The starting design is a nanobody that sits against a helical face of a site-specific integrase from Pseudomonadota, touching it with all three CDR loops.

Target sequence: MRSQRPNELGKSIERFFREYLPTLRGTSRHTIRNYRDALVLFLRFTSSQTAKAIEDLDLVDFTAKQVQDFLAFLEAERHNGVATRNARLAALHTFSRFLATEQPAYLAELQRVLVPTFLGT

Starting nanobody sequence: QVQLQESGGGLVQPGGSLRLSCAASGTIVLYTMFGWYRQAPGKERELVASIAMRDRIKYAESVEGRFTISRDNVKNTLYLQMNSLKPEDTAMYYCRDNFRDSWGQGTQVTVSS

Backbone model:
Amino acid sequence: MRSQRPNELGKSIERFFREYLPTLRGTSRHTIRNYRDALVLFLRFTSSQTAKAIEDLDLVDFTAKQVQDFLAFLEAERHNGVATRNARLAALHTFSRFLATEQPAYLAELQRVLVPTFLGT
Amino acid sequence: QVQLQESGGGLVQPGGSLRLSCAASGTIVLYTMFGWYRQAPGKERELVASIAMRDRIKYAESVEGRFTISRDNVKNTLYLQMNSLKPEDTAMYYCRDNFRDSWGQGTQVTVSS
Repeated sequence: MRSQRPNELGKSIERFFREYLPTLRGTSRHTIRNYRDALVLFLRFTSSQTAKAIEDLDLVDFTAKQVQDFLAFLEAERHNGVATRNARLAALHTFSRFLATEQPAYLAELQRVLVPTFLGT
Repeated sequence: QVQLQESGGGLVQPGGSLRLSCAASGTIVLYTMFGWYRQAPGKERELVASIAMRDRIKYAESVEGRFTISRDNVKNTLYLQMNSLKPEDTAMYYCRDNFRDSWGQGTQVTVSS
């Protein structure tokens, strides 16, 4: 039987959207919505790729390889332009920098997430 | 939603082989996770094999070494090659797009002894 406890990824996502973006960074509502949409889509993608339920995803699942696979998946979708894909990557990079300040045990993997994968610089 | 259409099931003797096909529309099988599941009478549906990006493949222990999952990007089709079939492999086999949570209608595999 699975334990019913909050995980660190879920706690970090809540703090990111409720506190870090609106109060500490002063991020606009439009940008916060775009970042939320990007993270939700990334989590759904990762859930499907790992066969884990979304609530079972944790920091170990937030990897550079998963981000790279997500970007390749976005390129296959016909609904997103280059600007939208880069905005979604920017959301993941911003979240990764936030996580690096909160979760030093994951610093090495989070630094690899920050390696640039933007298109059309 | 994506439409999935399985084919290739049938009646086969123990030790025989079958190849199941799953034609997908509305998505590219290369870039999302797909899986084959099966359900025998009176049992719950179980994962048989899955394939994710970069050919990350998983098999149920009961089929490892006998079944091979693959995909064809040109035909947008997922395959399950089933070798050394056993009576316990008898089930309805389903294709699933894990990202969209979409299922095909299934194809029956019967291994008679």

In CDR1, the binder's Ile28, Tyr31 and Thr32 cover the target's Ala72, Phe73 and Ala76. CDR2 lays Met53 against the target's Phe45 and pairs Arg54 with its Asp69, while CDR3 places Phe99 on the patch around the target's Phe45 and Phe73. Numbering runs sequentially along each chain and follows no antibody scheme.

All structures and effects on binding here are computed, and none has been checked by experiment. Each design is made from the best so far, called the template, and compared with it.

Problem: The binder's Lys58, in CDR2, only grazes the target's Thr50. What does K58N do?

Solution: The design comes out about level in the prediction, so the template stays. Asn58 makes no lasting contact, which suggests that the lysine's light touch contributes little here.

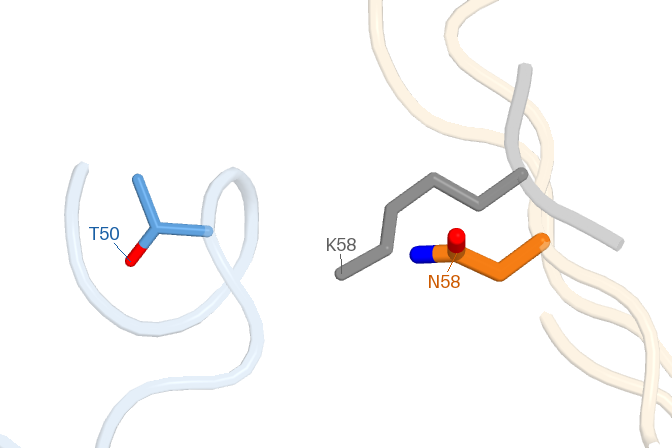
K58N beside the target's Thr50, with the old side chain in gray, the new one in orange and the target in blue. These views use one predicted model apiece and draw its polar contacts as dashes; the description keeps to bonds found in a majority of the models.

Problem: Phe34, in CDR1, has no steady contact with the target. Does F34I matter?

Solution: It comes out ahead in the prediction and becomes the template. Ile34 also stays off the target, but the binder's Ile28 gains packing and a backbone hydrogen bond with Glu77, and its Lys58 bonds to the backbone of Thr50. Meanwhile, Tyr31 and Thr32 leave the target's Phe73. The smaller side chain may let the loop settle differently.

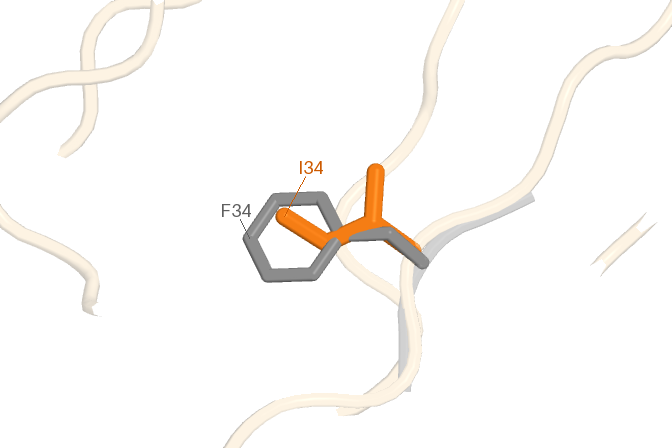
F34I, with no target residue near enough to be drawn.

Problem: The binder's Tyr31 rests on the target's Ala72 and Ala76, and its Arg100, in CDR3, forms a salt bridge with Glu77. How do Y31R and R100F fare together?

Solution: They come out far behind in the prediction, and the binder can no longer be placed reliably. Removing the tyrosine ring, the salt bridge or both could be responsible.

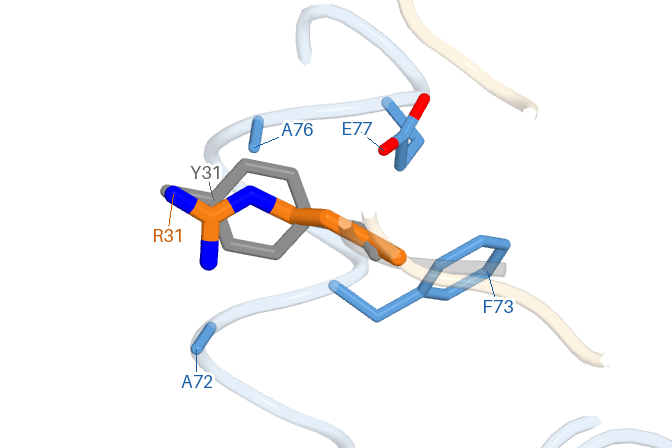
Y31R with the target's Ala72, Phe73, Ala76 and Glu77.

Problem: Arg54 lies against the target's Lys65 and Asp69, forming a salt bridge with the latter. What follows from R54Y?

Solution: The prediction puts this design far behind, with no trustworthy bound arrangement. A neutral tyrosine cannot replace the charge pairing, which is a likely cause.

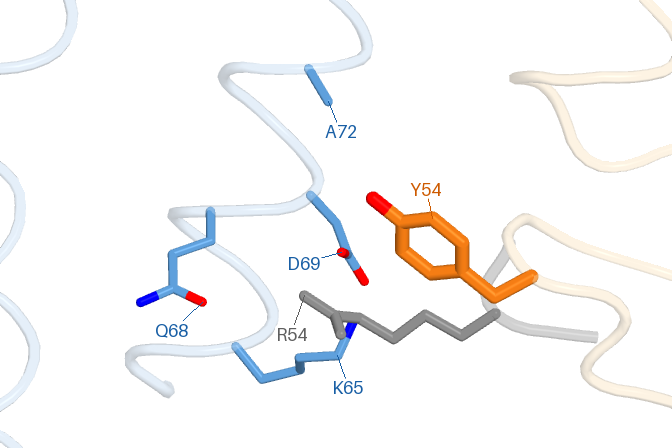
R54Y with the target's Lys65, Gln68, Asp69 and Ala72.

Problem: Met33, in CDR1, touches the target's Ser48 and Gln49, and Asn98, in CDR3, also touches Ser48. What happens with M33R and N98V?

Solution: The pair comes out ahead in the prediction, and both substitutions enter the template. Arg33 lies on Ser48 and hydrogen-bonds to the backbone of Ser48 and Gln49, while Val98 just brushes Ser48. The binder's Tyr31 returns to Phe73, and its Lys58 loses the bond to Thr50. Arginine suits the exposed carbonyls near a helix end, though this design cannot divide the credit.

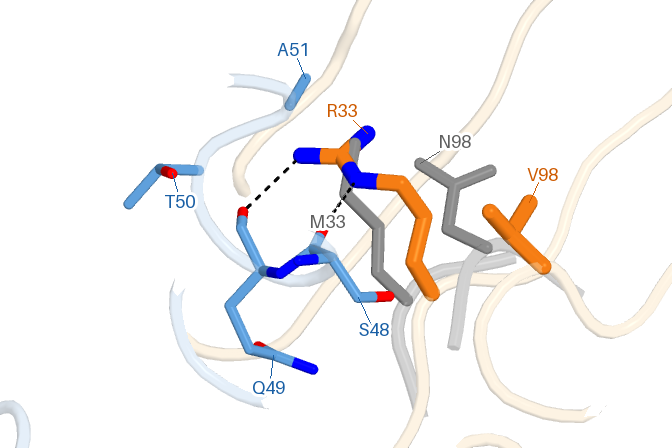
M33R and N98V with the target's Ser48, Gln49, Thr50 and Ala51.

Problem: Ala52, in CDR2, sits against the target's Gln49. How does the larger side chain of A52V fare?

Solution: It comes out far behind in the prediction. Val52 still touches Gln49, and new hydrogen bonds form nearby, but the binder's Met53 loses its hold on both Phe45 and Gln49. The branched valine probably pushes its neighbor out of place.

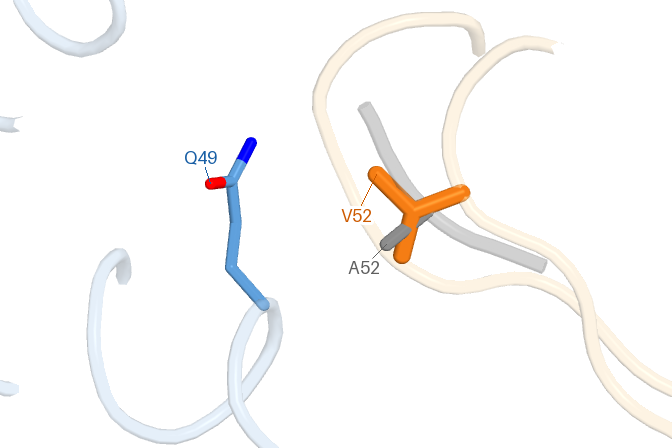
A52V beside the target's Gln49.

Problem: Tyr31 covers the target's Ala72, Phe73 and Ala76, while Phe99 meets its Leu41, Arg44, Phe45, Ser48 and Phe73. What do Y31W and F99L bring?

Solution: In the prediction, the design falls far behind. Trp31 keeps the tyrosine's partners. Leu99 makes a backbone hydrogen bond to Arg44 but packs only against Arg44 and Phe73. Poorer filling of this patch is a plausible cause, although the tryptophan may also carry a cost.

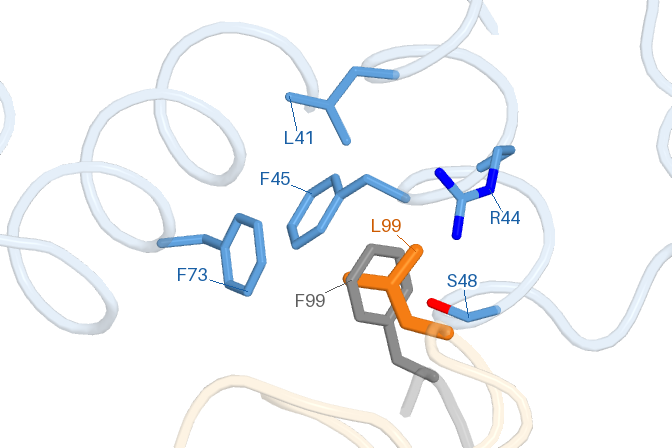
F99L with the target's Leu41, Arg44, Phe45, Ser48 and Phe73.

Problem: Met53 touches the target's Phe45, Gln49 and Asp69, with a backbone hydrogen bond to Gln49, and Arg54 pairs with Asp69. What about M53I with R54Y?

Solution: This combination comes out far behind in the prediction. Ile53 keeps the backbone bond but misses Phe45, and Tyr54 hydrogen-bonds to the target's Lys65 and Asp69. Those bonds apparently do not make up for losing the salt bridge, the Phe45 contact or both.

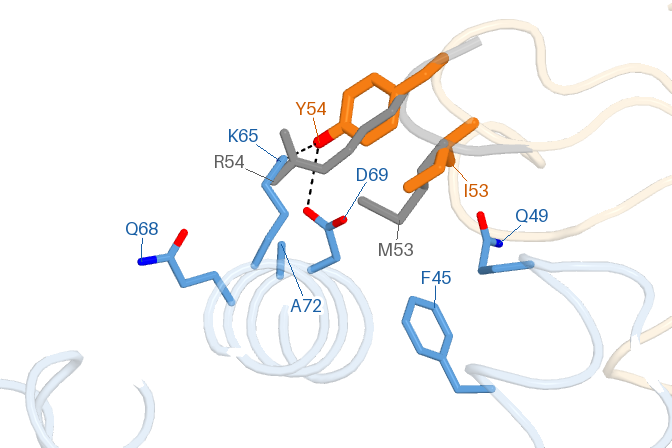
M53I and R54Y among target residues including Phe45, Gln49, Lys65 and Asp69.

Problem: Suppose only Met53, with its contacts to the target's Phe45, Gln49 and Asp69, is replaced. Where does M53F land?

Solution: It lands far behind in the prediction. Phe53 retains the backbone bond to Gln49, but its ring lies on the target's Asp69 and Ala72 and misses Phe45. A slender, flexible methionine seems to reach where neither a ring nor a branched chain does.

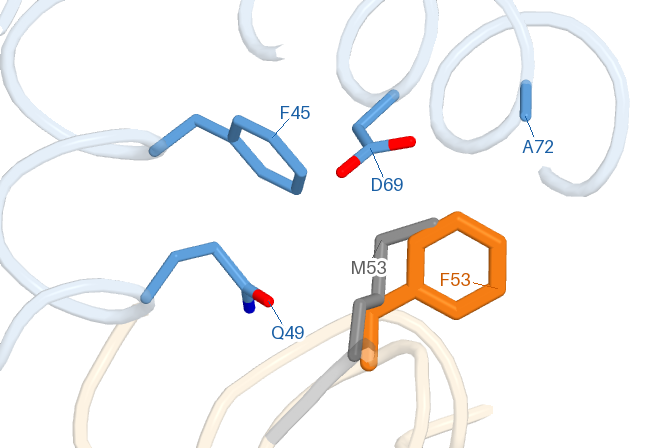
M53F with the target's Phe45, Gln49, Asp69 and Ala72.

Problem: Arg100 forms a salt bridge with the target's Glu77. What is the effect of R100Y?

Solution: The design comes out ahead in the prediction and takes over as the template. Tyr100 hydrogen-bonds to Glu77 and leans on the target's Phe73. The binder's Ile28 also reaches Phe73, and its Tyr31 gains a backbone bond to Gln49. Tyrosine probably suits this spot by serving both an acidic and an aromatic neighbor.

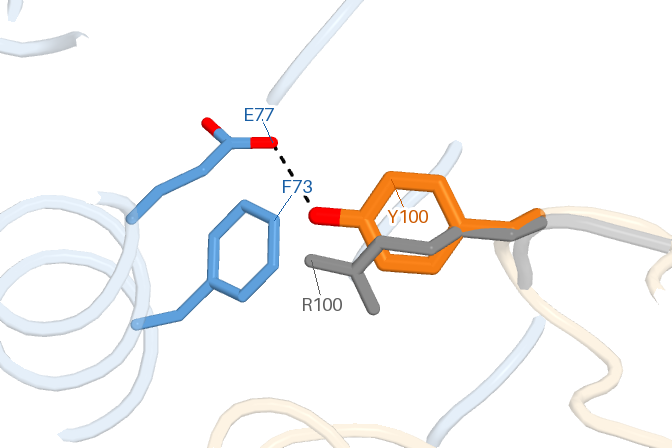
R100Y with the target's Phe73 and Glu77.

Problem: Tyr31 now bonds through its backbone to the target's Gln49 while covering Ala72, Phe73 and Ala76. How does Y31N compare?

Solution: The prediction leaves it far behind. Asn31 touches only Phe73, and the binder's Ile28 slips off Phe73 and Ala76, although its Arg56 gains a salt bridge with Asp69. A small polar side chain seems a poor cover for this nonpolar surface.

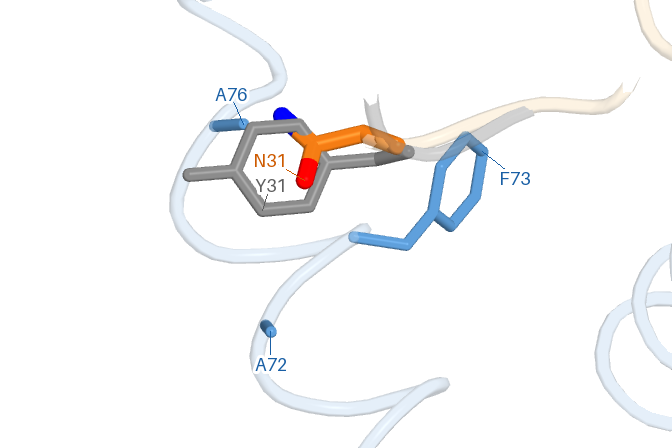
Y31N with the target's Ala72, Phe73 and Ala76.

Problem: Phe99 nestles among the target's Arg44, Phe45, Ser48 and Phe73, with a backbone bond to Arg44. What does F99R do?

Solution: It comes out far behind in the prediction. Arg99 keeps only Phe73, and the binder's Ile28, Thr32 and Tyr100 all lose touch with that ring. A positive charge is probably unwelcome in a largely hydrophobic site bordered by Arg44.

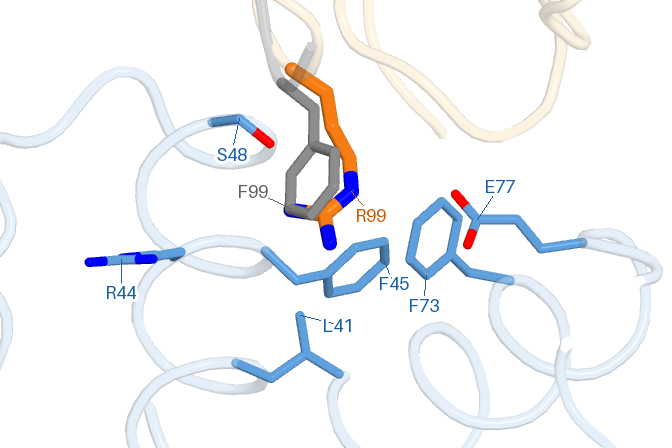
F99R among target residues including Arg44, Phe45, Ser48 and Phe73.

Problem: Arg33 bonds to the target's backbone at Ser48 and Gln49 and touches Ser48 and Ala51. What comes of R33K?

Solution: The design drops far behind in the prediction, and its position on the target becomes uncertain. Lysine preserves the charge, so arginine's reach and forked set of hydrogen-bond donors are likely what matter.

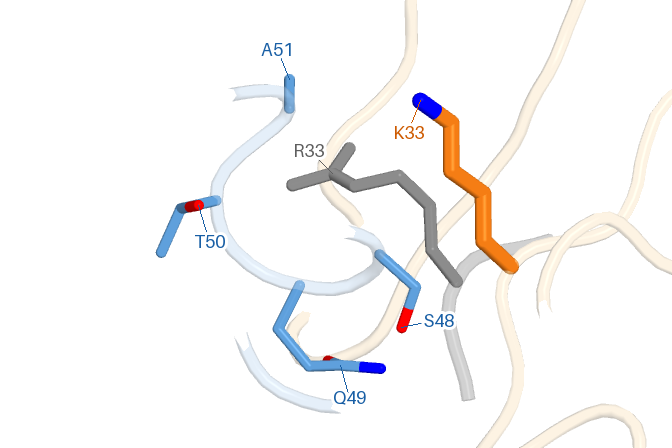
R33K with the target's Ser48, Gln49, Thr50 and Ala51.

Problem: The binder's Thr32 touches the target's Phe73, and its Ala52 touches Gln49. How do T32Q and A52T fare?

Solution: Together they come out far behind in the prediction, leaving no dependable complex to inspect. Threonine branches as valine does and may crowd position 52, but the glutamine's share is unknown.

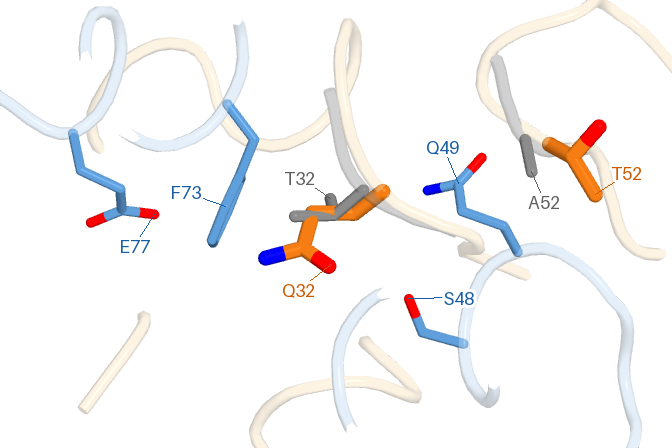
T32Q and A52T with the target's Ser48, Gln49, Phe73 and Glu77.

Problem: In the present template, Arg54 pairs with the target's Asp69 while lying close to the like charge of Lys65. What does R54Y do in this setting?

Solution: Again it comes out far behind in the prediction. This time Tyr54 is placed against Asp69 and hydrogen-bonds to it, and the binder's Arg56 takes up a salt bridge there. CDR1 gains a bond to Glu77 but loosens on Phe73 and Gln49. A bridge from position 56 seems no substitute for Arg54.

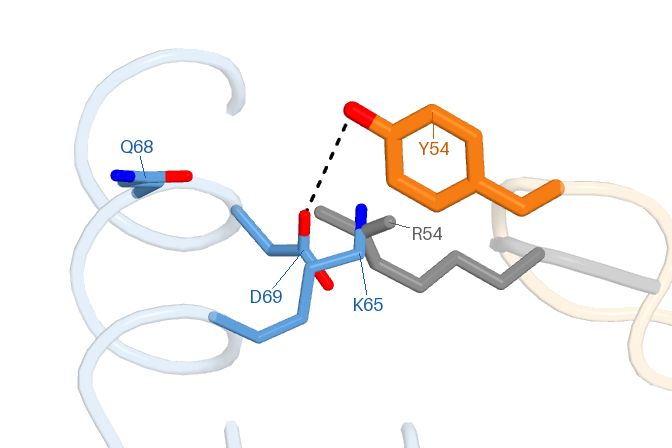
R54Y with the target's Lys65, Gln68 and Asp69.

Problem: Tyr31 spans the target's Ala72, Phe73 and Ala76 and has its backbone bond to Gln49. Where does Y31T come out?

Solution: It comes out behind in the prediction. Thr31 holds Gln49 and Phe73 but loses both alanines, and the binder's Ile28 and Tyr100 leave Phe73. Keeping the backbone bond may explain why the setback is smaller than with asparagine.

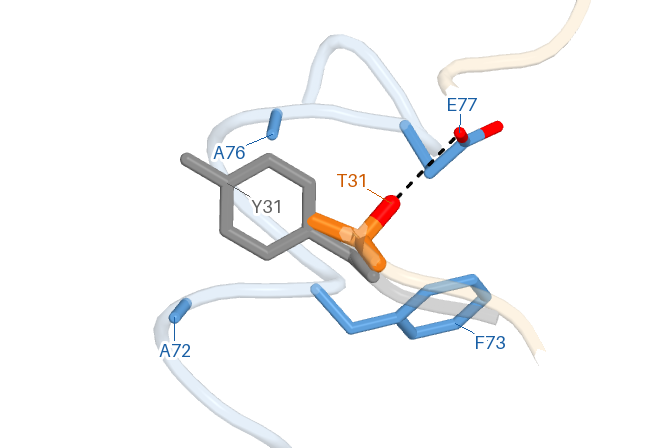
Y31T with the target's Ala72, Phe73, Ala76 and Glu77.

Problem: Arg54 lies along the target's Lys65 and Asp69, and Phe99 contacts its Arg44, Phe45, Ser48 and Phe73. What results from R54K with F99W?

Solution: The prediction places the pair far behind. Lys54 keeps the salt bridge to Asp69 without arginine's packing. Trp99 gains the target's Leu41 and loses Ser48, while the binder's Ile28, Thr32 and Tyr100 come off Phe73. The bulkier ring may pry them away, though either substitution could account for the result.

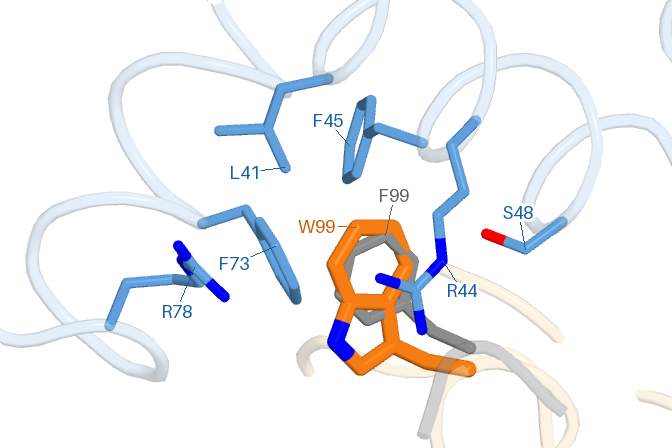
F99W among target residues including Leu41, Arg44, Phe45 and Phe73.

Problem: Arg54 touches both the target's positive Lys65 and its negative Asp69. What happens when R54D reverses the charge?

Solution: The design comes out far behind in the prediction. Asp54 forms a salt bridge with Lys65 but sits near the like charge of Asp69. The binder also loses hydrogen bonds from Arg56 to Gln66 and from Phe99 to Arg44. Asp69 appears to be the more valuable partner.

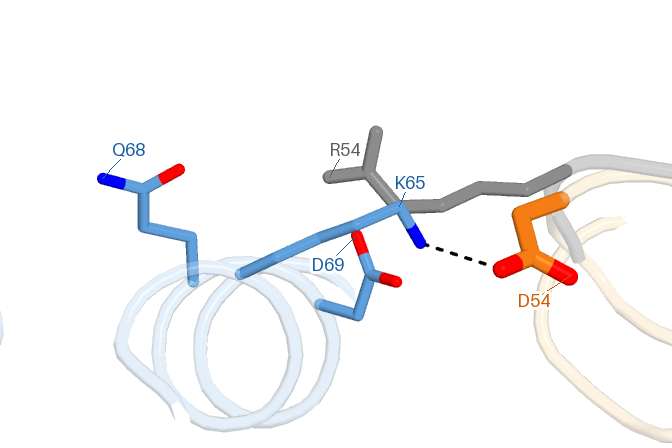
R54D with the target's Lys65, Gln68 and Asp69.

Problem: Arg33 holds the target's backbone at Ser48 and Gln49 and reaches Ala51. How does R33M, which restores the starting residue, compare?

Solution: It comes out far behind in the prediction. Met33 merely touches Ser48, and CDR1 loses some contact with the target's Phe73, despite new hydrogen bonds elsewhere. Since the binder's Val98 is still present, this suggests that arginine drove the earlier gain from M33R and N98V.

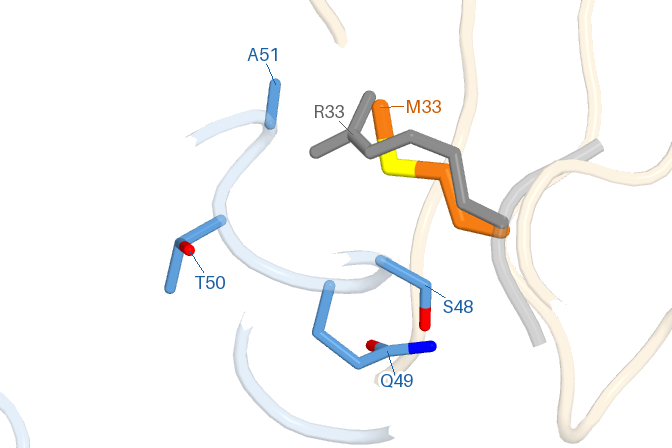
R33M with the target's Ser48, Gln49, Thr50 and Ala51.

The best design overall is the template carrying F34I, M33R, N98V and R100Y. It comes out far ahead of the starting design in the prediction, and its interface is modeled with confidence.

Final nanobody sequence: QVQLQESGGGLVQPGGSLRLSCAASGTIVLYTRIGWYRQAPGKERELVASIAMRDRIKYAESVEGRFTISRDNVKNTLYLQMNSLKPEDTAMYYCRDVFYDSWGQGTQVTVSS

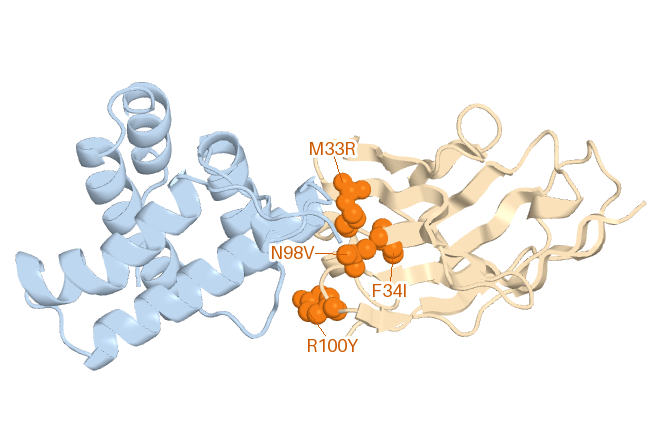
The whole final complex, with the target in pale blue, the binder in pale orange and the side chains that differ from the start as orange spheres.

Against this target, the predictions favor a binder that surrounds the target's Phe73 and anchors itself on the polar groups nearby. Aromatic side chains supply much of the cover: Phe99 over the target's Phe45 and Phe73, Tyr31 across Ala72, Phe73 and Ala76, and Tyr100 between Phe73 and Glu77. The binder's Ile28 and Thr32 complete the cluster, and its flexible Met53 reaches Phe45. Arginine is favored at both polar anchors, position 33 for the target's backbone at Ser48 and Gln49, and position 54 for Asp69. Isoleucine at position 34 appears to help indirectly.

The predictions disfavor small polar residues at binder position 31, branching at 52, a ring at 53, tyrosine or an acid at 54, and a positive charge at 99. Even similar residues deserve caution, as lysine at 33 shows, because this surface seems to ask for a particular shape and reach as well as suitable chemistry.